The target is cold shock-like protein CspA: MATGTVKWFNDAKGFGFISPDDGGEDLFAHFSEIQAGGFKSLQEGQKVSYEVKQGPKGKQAANIKDRYRNNFPLCSAC

The starting antibody Fv, numbered sequentially along each chain: VH: QVQLQESGPGLVKPSETLSLTCTVSGFSVSSYVLHWVRQAPGKGLEWLGVISTLGSALYNTPFTSRLTISVDTSKNQFSLKLSSVTAADTAVYYCARLEDEVIQHWGQGTLVTVSS VL: EIVLTQSPDFQSVTPKEKVTITCRASQSVDYYFHWYQQKPDQSPKLLIKHASTLESGIPSRFSGSGSGTDFTLTINSLEAEDAATYYCQQNKGKYDTFGQGTKLEIK

Computed backbone of the complex, before any changes:
Amino acid sequence: MATGTVKWFNDAKGFGFISPDDGGEDLFAHFSEIQAGGFKSLQEGQKVSYEVKQGPKGKQAANIKDRYRNNFPLCSAC
Amino acid sequence: QVQLQESGPGLVKPSETLSLTCTVSGFSVSSYVLHWVRQAPGKGLEWLGVISTLGSALYNTPFTSRLTISVDTSKNQFSLKLSSVTAADTAVYYCARLEDEVIQHWGQGTLVTVSS
Amino acid sequence: EIVLTQSPDFQSVTPKEKVTITCRASQSVDYYFHWYQQKPDQSPKLLIKHASTLESGIPSRFSGSGSGTDFTLTINSLEAEDAATYYCQQNKGKYDTFGQGTKLEIK
């Protein structure tokens, strides 16, 4: 399991890239790898955890989860 | 077989809205992401934007105030509207579909001329 | 935002010669880089995807190489039908961009 920060992601394109916390090359992030209950999306600057897969296009992020969401739920309306 | 065909008026007056339709066959508009690309006569390819299967769009930065890309699932069609056109918008307009995250299937293109 | 600069803009070539076209990206695009061929009055046609993968149905005389910022399209033995304009394209950035094109003509 690795951690990183979303560099950019776009819903219309269906993909984006994650900058690894350890400073390696950016990882391709496809929407199908986002572990969310609803609409699969990421936000620029979002902190994520993921597994690294080796693909024909280079390293890819798999099983992408929000690193902080479920441990300390935030109430934006509060 | 996958086919895309652009259609619309070949002549548009300056300051008016350019409106195009991409009619597709061999796939459903609800299943594939579509791009729009244009090419001014004698010039290179210019990426305009993309629309997702759910109707979410991303526009290239010079066009964010003038460009609208939409999808009509009942007609199996995509649409492009470009407002406030000038002679600089004269171009061949292409719709294109991704395969394996790469633009691979192109329409034949339609020339739109902006002139008085 | 990511600018692709092709070289040369134009090249007049003799059949059966080797042709090399280059494309330089203003920032790294890793392998998210593709080549297209466009013949006069035709739509663009994908030649090479992901820097070096030849698209199905494309002759083996075409090849691509490079990664990051510097990319090369090679035609090993030019045929008359290869007279066209060639474009590089990247999709690593949020916004896709194309190079300005390289026109090949037959002497």

All structures and changes in binding described here are computed predictions, not measurements.

Trial 1: What happens when the starting design, the first reference, takes VH S56G and D100R with VL Y32F and K94N?

Result: The variant is predicted to bind worse. The substitutions remove hydroxyls from CDR-H2 and CDR-L1, reverse a charge in CDR-H3 and neutralize one in CDR-L3. Neither design can be placed reliably on the target, so contacts cannot explain the loss.

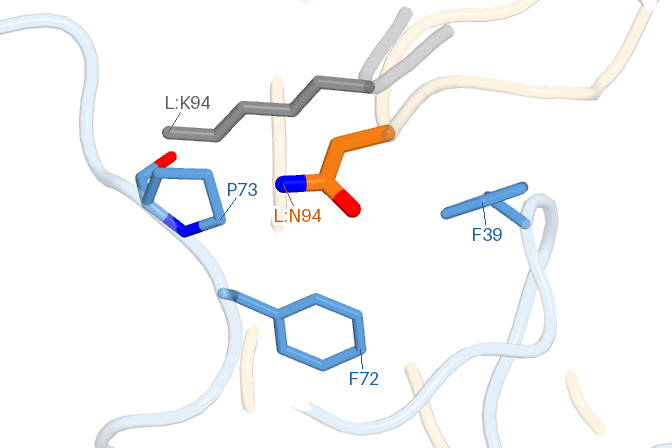
VL K94N near target Phe39, Phe72 and Pro73, with the old binder laid onto the new pose (old side chain gray, new orange, target blue). Dashes in these pictures mark polar contacts in a single prediction; the text counts only contacts that most of the models share.

Trial 2: What does VL K92Y do in CDR-L3?

Result: It comes out behind in the prediction. An aromatic ring replaces a flexible, positively charged side chain, and the binding pose remains uncertain.

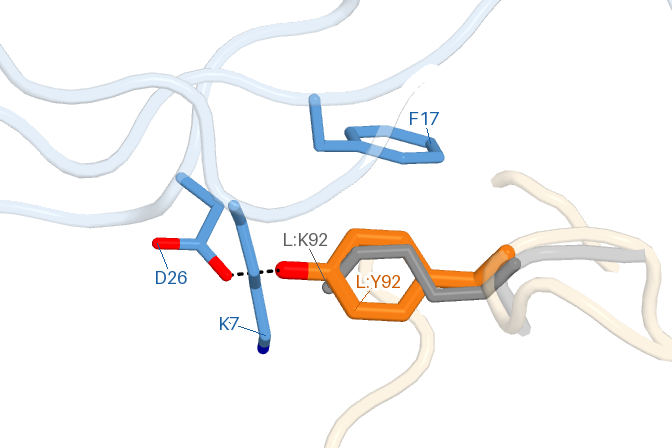
VL K92Y beside target Lys7, Phe17 and Asp26.

Trial 3: How does VL K92Q compare with the reference?

Result: This too is a predicted loss, again without a dependable pose. Glutamine keeps much of lysine's reach but is neutral like tyrosine, which suggests that the charge matters here.

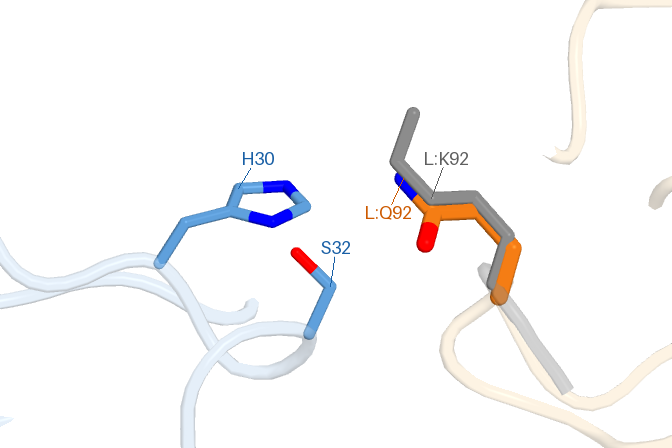
VL K92Q near target His30 and Ser32, with the old binder laid onto the new pose.

Trial 4: What is the effect of VL D30Y in CDR-L1?

Result: It is predicted to strengthen binding, and the variant becomes the reference. A well-defined pose appears, with VL Tyr30 resting against target Glu25 and Asp26 and hydrogen bonding to the latter's backbone. These acidic residues probably repel aspartate, whereas tyrosine offers a broad, neutral surface and a hydrogen bond donor.

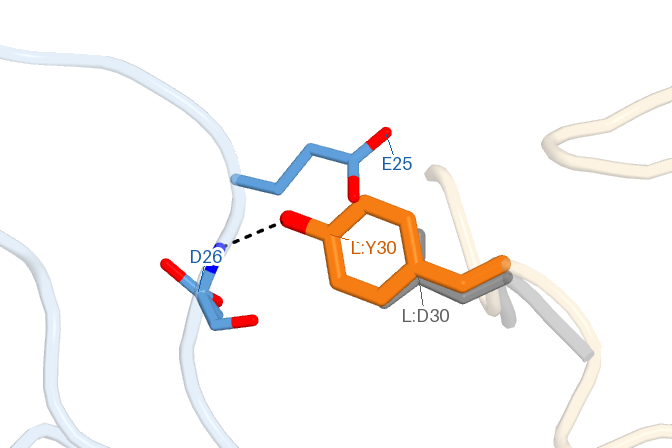
VL D30Y beside target Glu25 and Asp26.

Trial 5: How do VH E101K and VL Y30D fare together?

Result: The pair ranks far lower, with no reliable pose. In the reference, VH Glu101 of CDR-H3 lies against target Phe28 and forms a salt bridge with target Lys57. Lysine there would face a like charge, as would VL Asp30 at the acidic patch, so either substitution could be responsible.

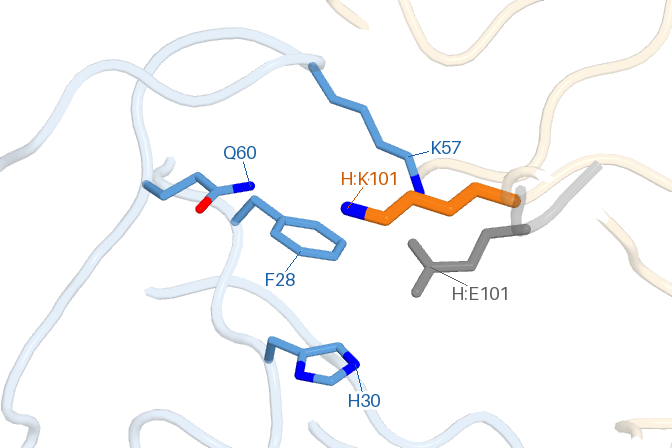
VH E101K laid onto the reference pose, near target Phe28, His30 and Lys57.

Trial 6: What if VH E101K and VL Y30D come with VH S56Y and VL F33L?

Result: The set is predicted to weaken binding and leaves the pose unresolved. In the reference, VH Ser56 only grazes target Asp11 and Ala12, and VL Phe33 makes no consistent target contact. The two charge mismatches are therefore the likelier cause, though neither is isolated.

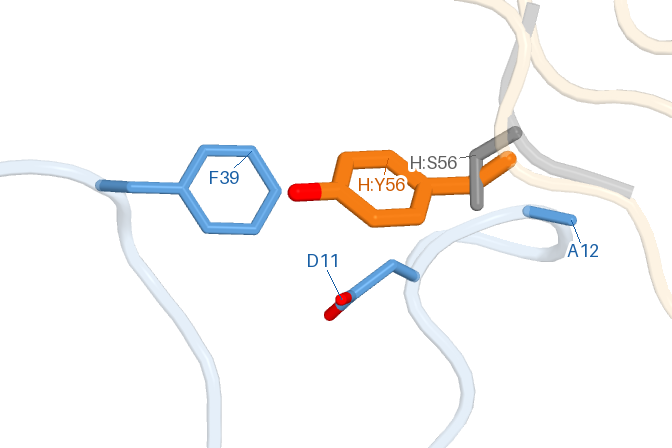
VH S56Y laid onto the reference pose, near target Asp11, Ala12 and Phe39.

Trial 7: What follows from pairing VH S56R with VL Y31H?

Result: The variant comes out ahead in the prediction and is the new reference. VH Arg56 reaches farther than serine, forming a salt bridge with target Asp11 and leaning on target Phe39. In CDR-L1, VL His31 gives up the tyrosine's contact with target Lys57. The salt bridge looks helpful, but this trial cannot divide the credit.

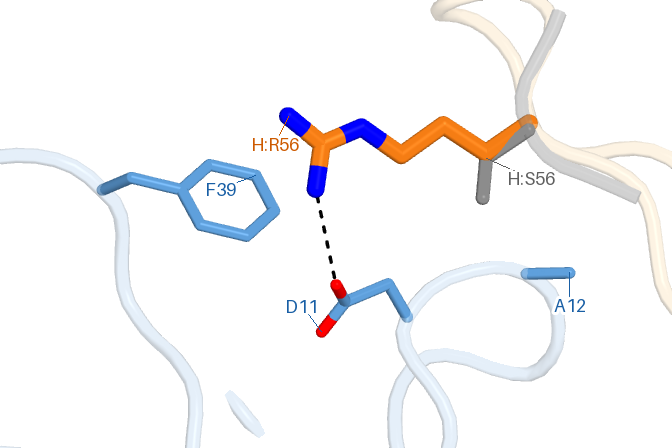
VH S56R beside target Asp11, Ala12 and Phe39.

Trial 8: Where does VH R56Y rank?

Result: Predicted binding is about unchanged, and the reference keeps arginine. Tyrosine forfeits the salt bridge but lies against target Asp11, Ala12 and Phe39. Its packing may make up for the charge pair, which appears dispensable.

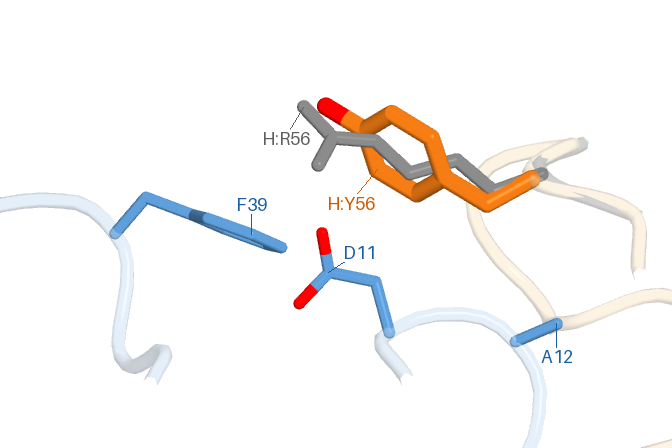
VH R56Y beside target Asp11, Ala12 and Phe39.

Trial 9: What do VH R56S, A57W and E101V do alongside VL Y30R?

Result: They bring a large predicted loss, and the pose becomes uncertain. VH loses the side chains that pair with target Asp11 and Lys57, while VL loses its ring against target Glu25 and Asp26. Tryptophan may also crowd the spot where VH Ala57 brushes target Ala12. Although VL Arg30 complements the acidic patch in charge, it does not rescue this combination.

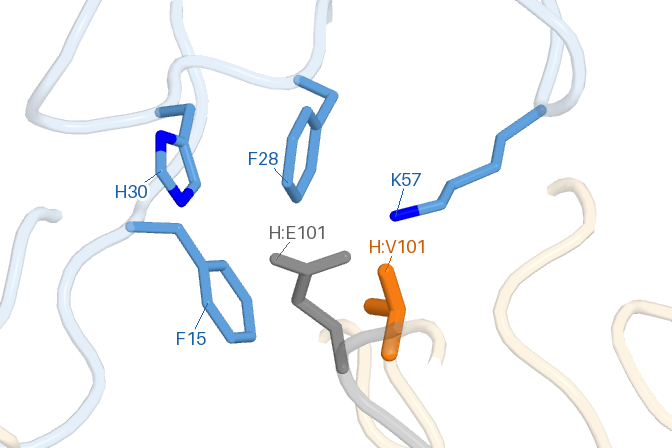
VH E101V laid onto the reference pose, near target Phe15, Phe28 and Lys57.

Trial 10: What happens with VL H31Y alone?

Result: The restored tyrosine is predicted to bind worse, so histidine stays. Tyrosine contacts target Lys57 and Gly58, whereas histidine has no lasting target contact, so the contacts do not explain the ranking. The reversal does suggest that VL His31 contributes to the gain in trial 7.

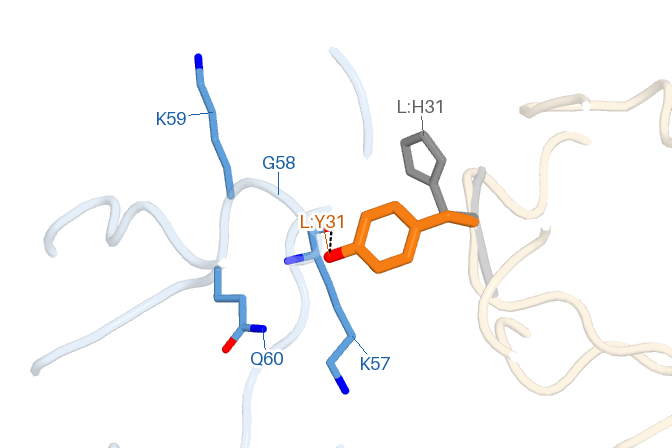
VL H31Y beside target Lys57, Gly58, Lys59 and Gln60.

Trial 11: How does the reference respond to VH L58D and E101K with VL Y30D and G93D?

Result: The variant falls far behind in the prediction and has no settled pose. Both suspected charge mismatches return. Aspartates also replace VH Leu58, which touches target Asn10 from CDR-H2, and VL Gly93, whose backbone hydrogen bonds to target Lys13. Losing glycine's flexibility could distort CDR-L3, but the individual costs are unknown.

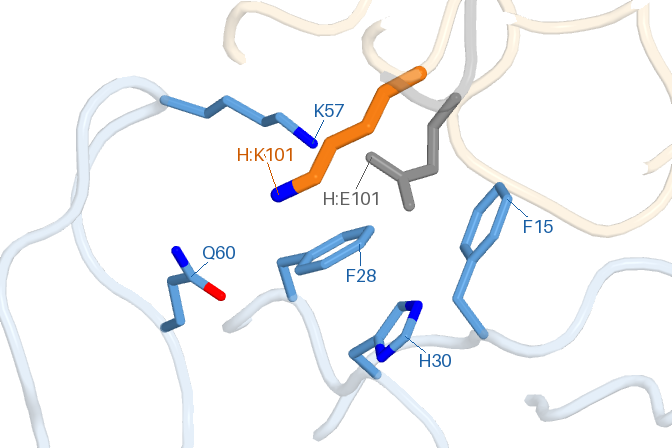
VH E101K laid onto the reference pose, near target Phe15, Phe28, His30 and Lys57.

Trial 12: What about VH L58H with VL Y30G?

Result: The pair is predicted to weaken binding greatly, leaving no trustworthy pose. Glycine has no side chain to cover target Glu25 and Asp26, and histidine is more polar and differently shaped than the leucine beside target Asn10. This fits a role for VL Tyr30 beyond avoiding a negative charge, although the VH substitution may share the blame.

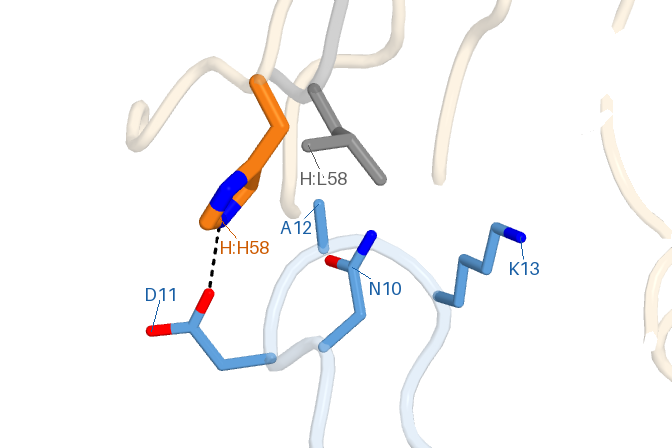
VH L58H near target Asn10, Asp11, Ala12 and Lys13.

Trial 13: What comes of combining VH L54R, R56S and L98D with VL Y32Q?

Result: This is a large predicted gain, and all four substitutions enter the reference. In CDR-H2, VH Leu54 touches only target Phe39. Arginine keeps that contact, adds target Phe31 and hydrogen bonds to the backbones of target Asp11 and Lys40. Its long stem and hydrogen-donating tip plausibly suit this mix of rings and backbone carbonyls. VH Ser56 gives up the salt bridge to target Asp11 and merely skims target Ala12.

VL Gln32 retains the tyrosine's contact with target Phe17, loses target Phe28 and gains a hydrogen bond to the backbone of target Lys57. VH position 98, in CDR-H3, has no persistent target contact before or after. Elsewhere, VH Ser52 bonds to the backbone of target Ala12, and target Lys13 meets VH Val33 and Val50 while losing its bond to VL Gly93. No single substitution can claim the gain.

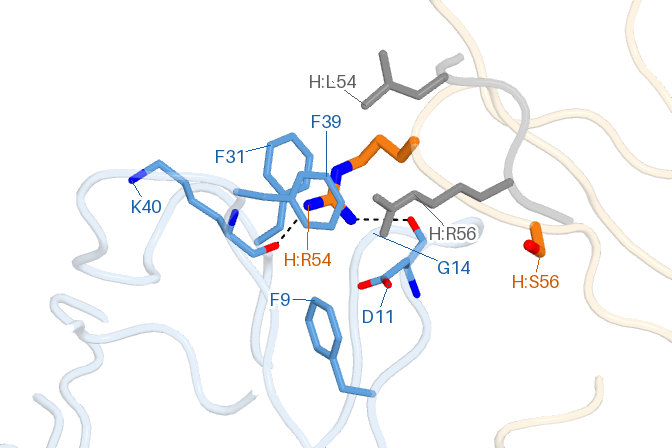
VH L54R and R56S near target Asp11, Phe31, Phe39 and Lys40.

Trial 14: How does VH S56Y behave in this setting?

Result: It ranks far lower. Serine's light touch on target Ala12 gives way to an undefined pose. Since tyrosine is tolerated here in trial 8, the surroundings seem decisive: the ring may now compete for space with VH Arg54 near target Asp11 and Phe39.

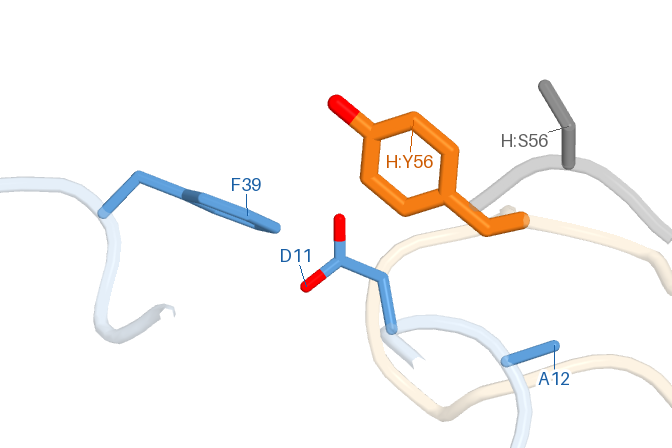
VH S56Y near target Asp11, Ala12 and Phe39.

Trial 15: What is the effect of VH R54K with VL K92S?

Result: The variant is predicted to bind much worse. VH Lys54 keeps the charge but none of arginine's steady contacts. VL Lys92 forms a salt bridge with target Asp26, lies along target Phe17 and makes a backbone hydrogen bond with target Trp8, whereas serine scarcely reaches those two aromatic residues.

Target Lys13 also loses its packing against VH Val33, Trp47 and Val50. New contacts from VH Ser56 and VL Tyr30 do not compensate, nor does removing a like charge near target Lys7. Both substitutions may contribute.

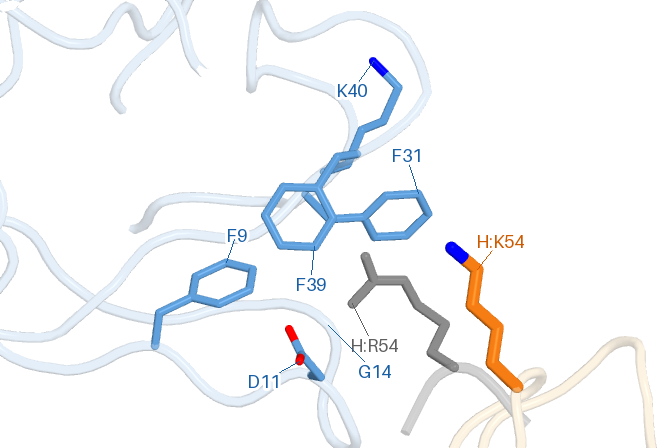
VH R54K near target Asp11, Phe31, Phe39 and Lys40.

Which design ranks highest overall?

The design from trial 13 does, far above the start. It carries VH L54R and L98D with VL D30Y, Y31H and Y32Q, and its interface is predicted with confidence.

Its sequence: VH: QVQLQESGPGLVKPSETLSLTCTVSGFSVSSYVLHWVRQAPGKGLEWLGVISTRGSALYNTPFTSRLTISVDTSKNQFSLKLSSVTAADTAVYYCARDEDEVIQHWGQGTLVTVSS VL: EIVLTQSPDFQSVTPKEKVTITCRASQSVYHQFHWYQQKPDQSPKLLIKHASTLESGIPSRFSGSGSGTDFTLTINSLEAEDAATYYCQQNKGKYDTFGQGTKLEIK

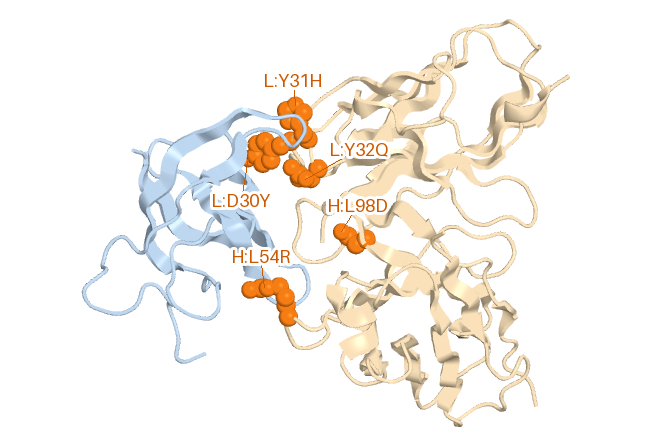
The whole final complex, with the target pale blue, the binder pale orange and side chains that differ from the start as orange spheres.

What does this target want from a binder?

The predictions favor side chains that lie against the target's exposed surface while making polar bonds nearby. Around target Asp26, that means tyrosine at VL 30 and lysine at VL 92. Around target Lys57 and the neighboring phenylalanines, it means glutamate at VH 101, glutamine at VL 32 and histidine at VL 31, which in this design touches target Lys57 and Gly58.

Arginine at VH 54 links target Phe31 and Phe39 with nearby backbone. Target Lys13 sits against hydrophobic VH Val33, Trp47, Val50 and Leu58 and pairs with VL Asp96. Several of these preferences rest on grouped substitutions or modelled contacts alone.

The predictions disfavor aspartate at VL 30, tyrosine at VL 31, neutral replacements for VL Lys92 and combinations that remove VH Glu101 or Arg54. With VH Arg54 in place, they favor a small serine over a bulky tyrosine at VH 56.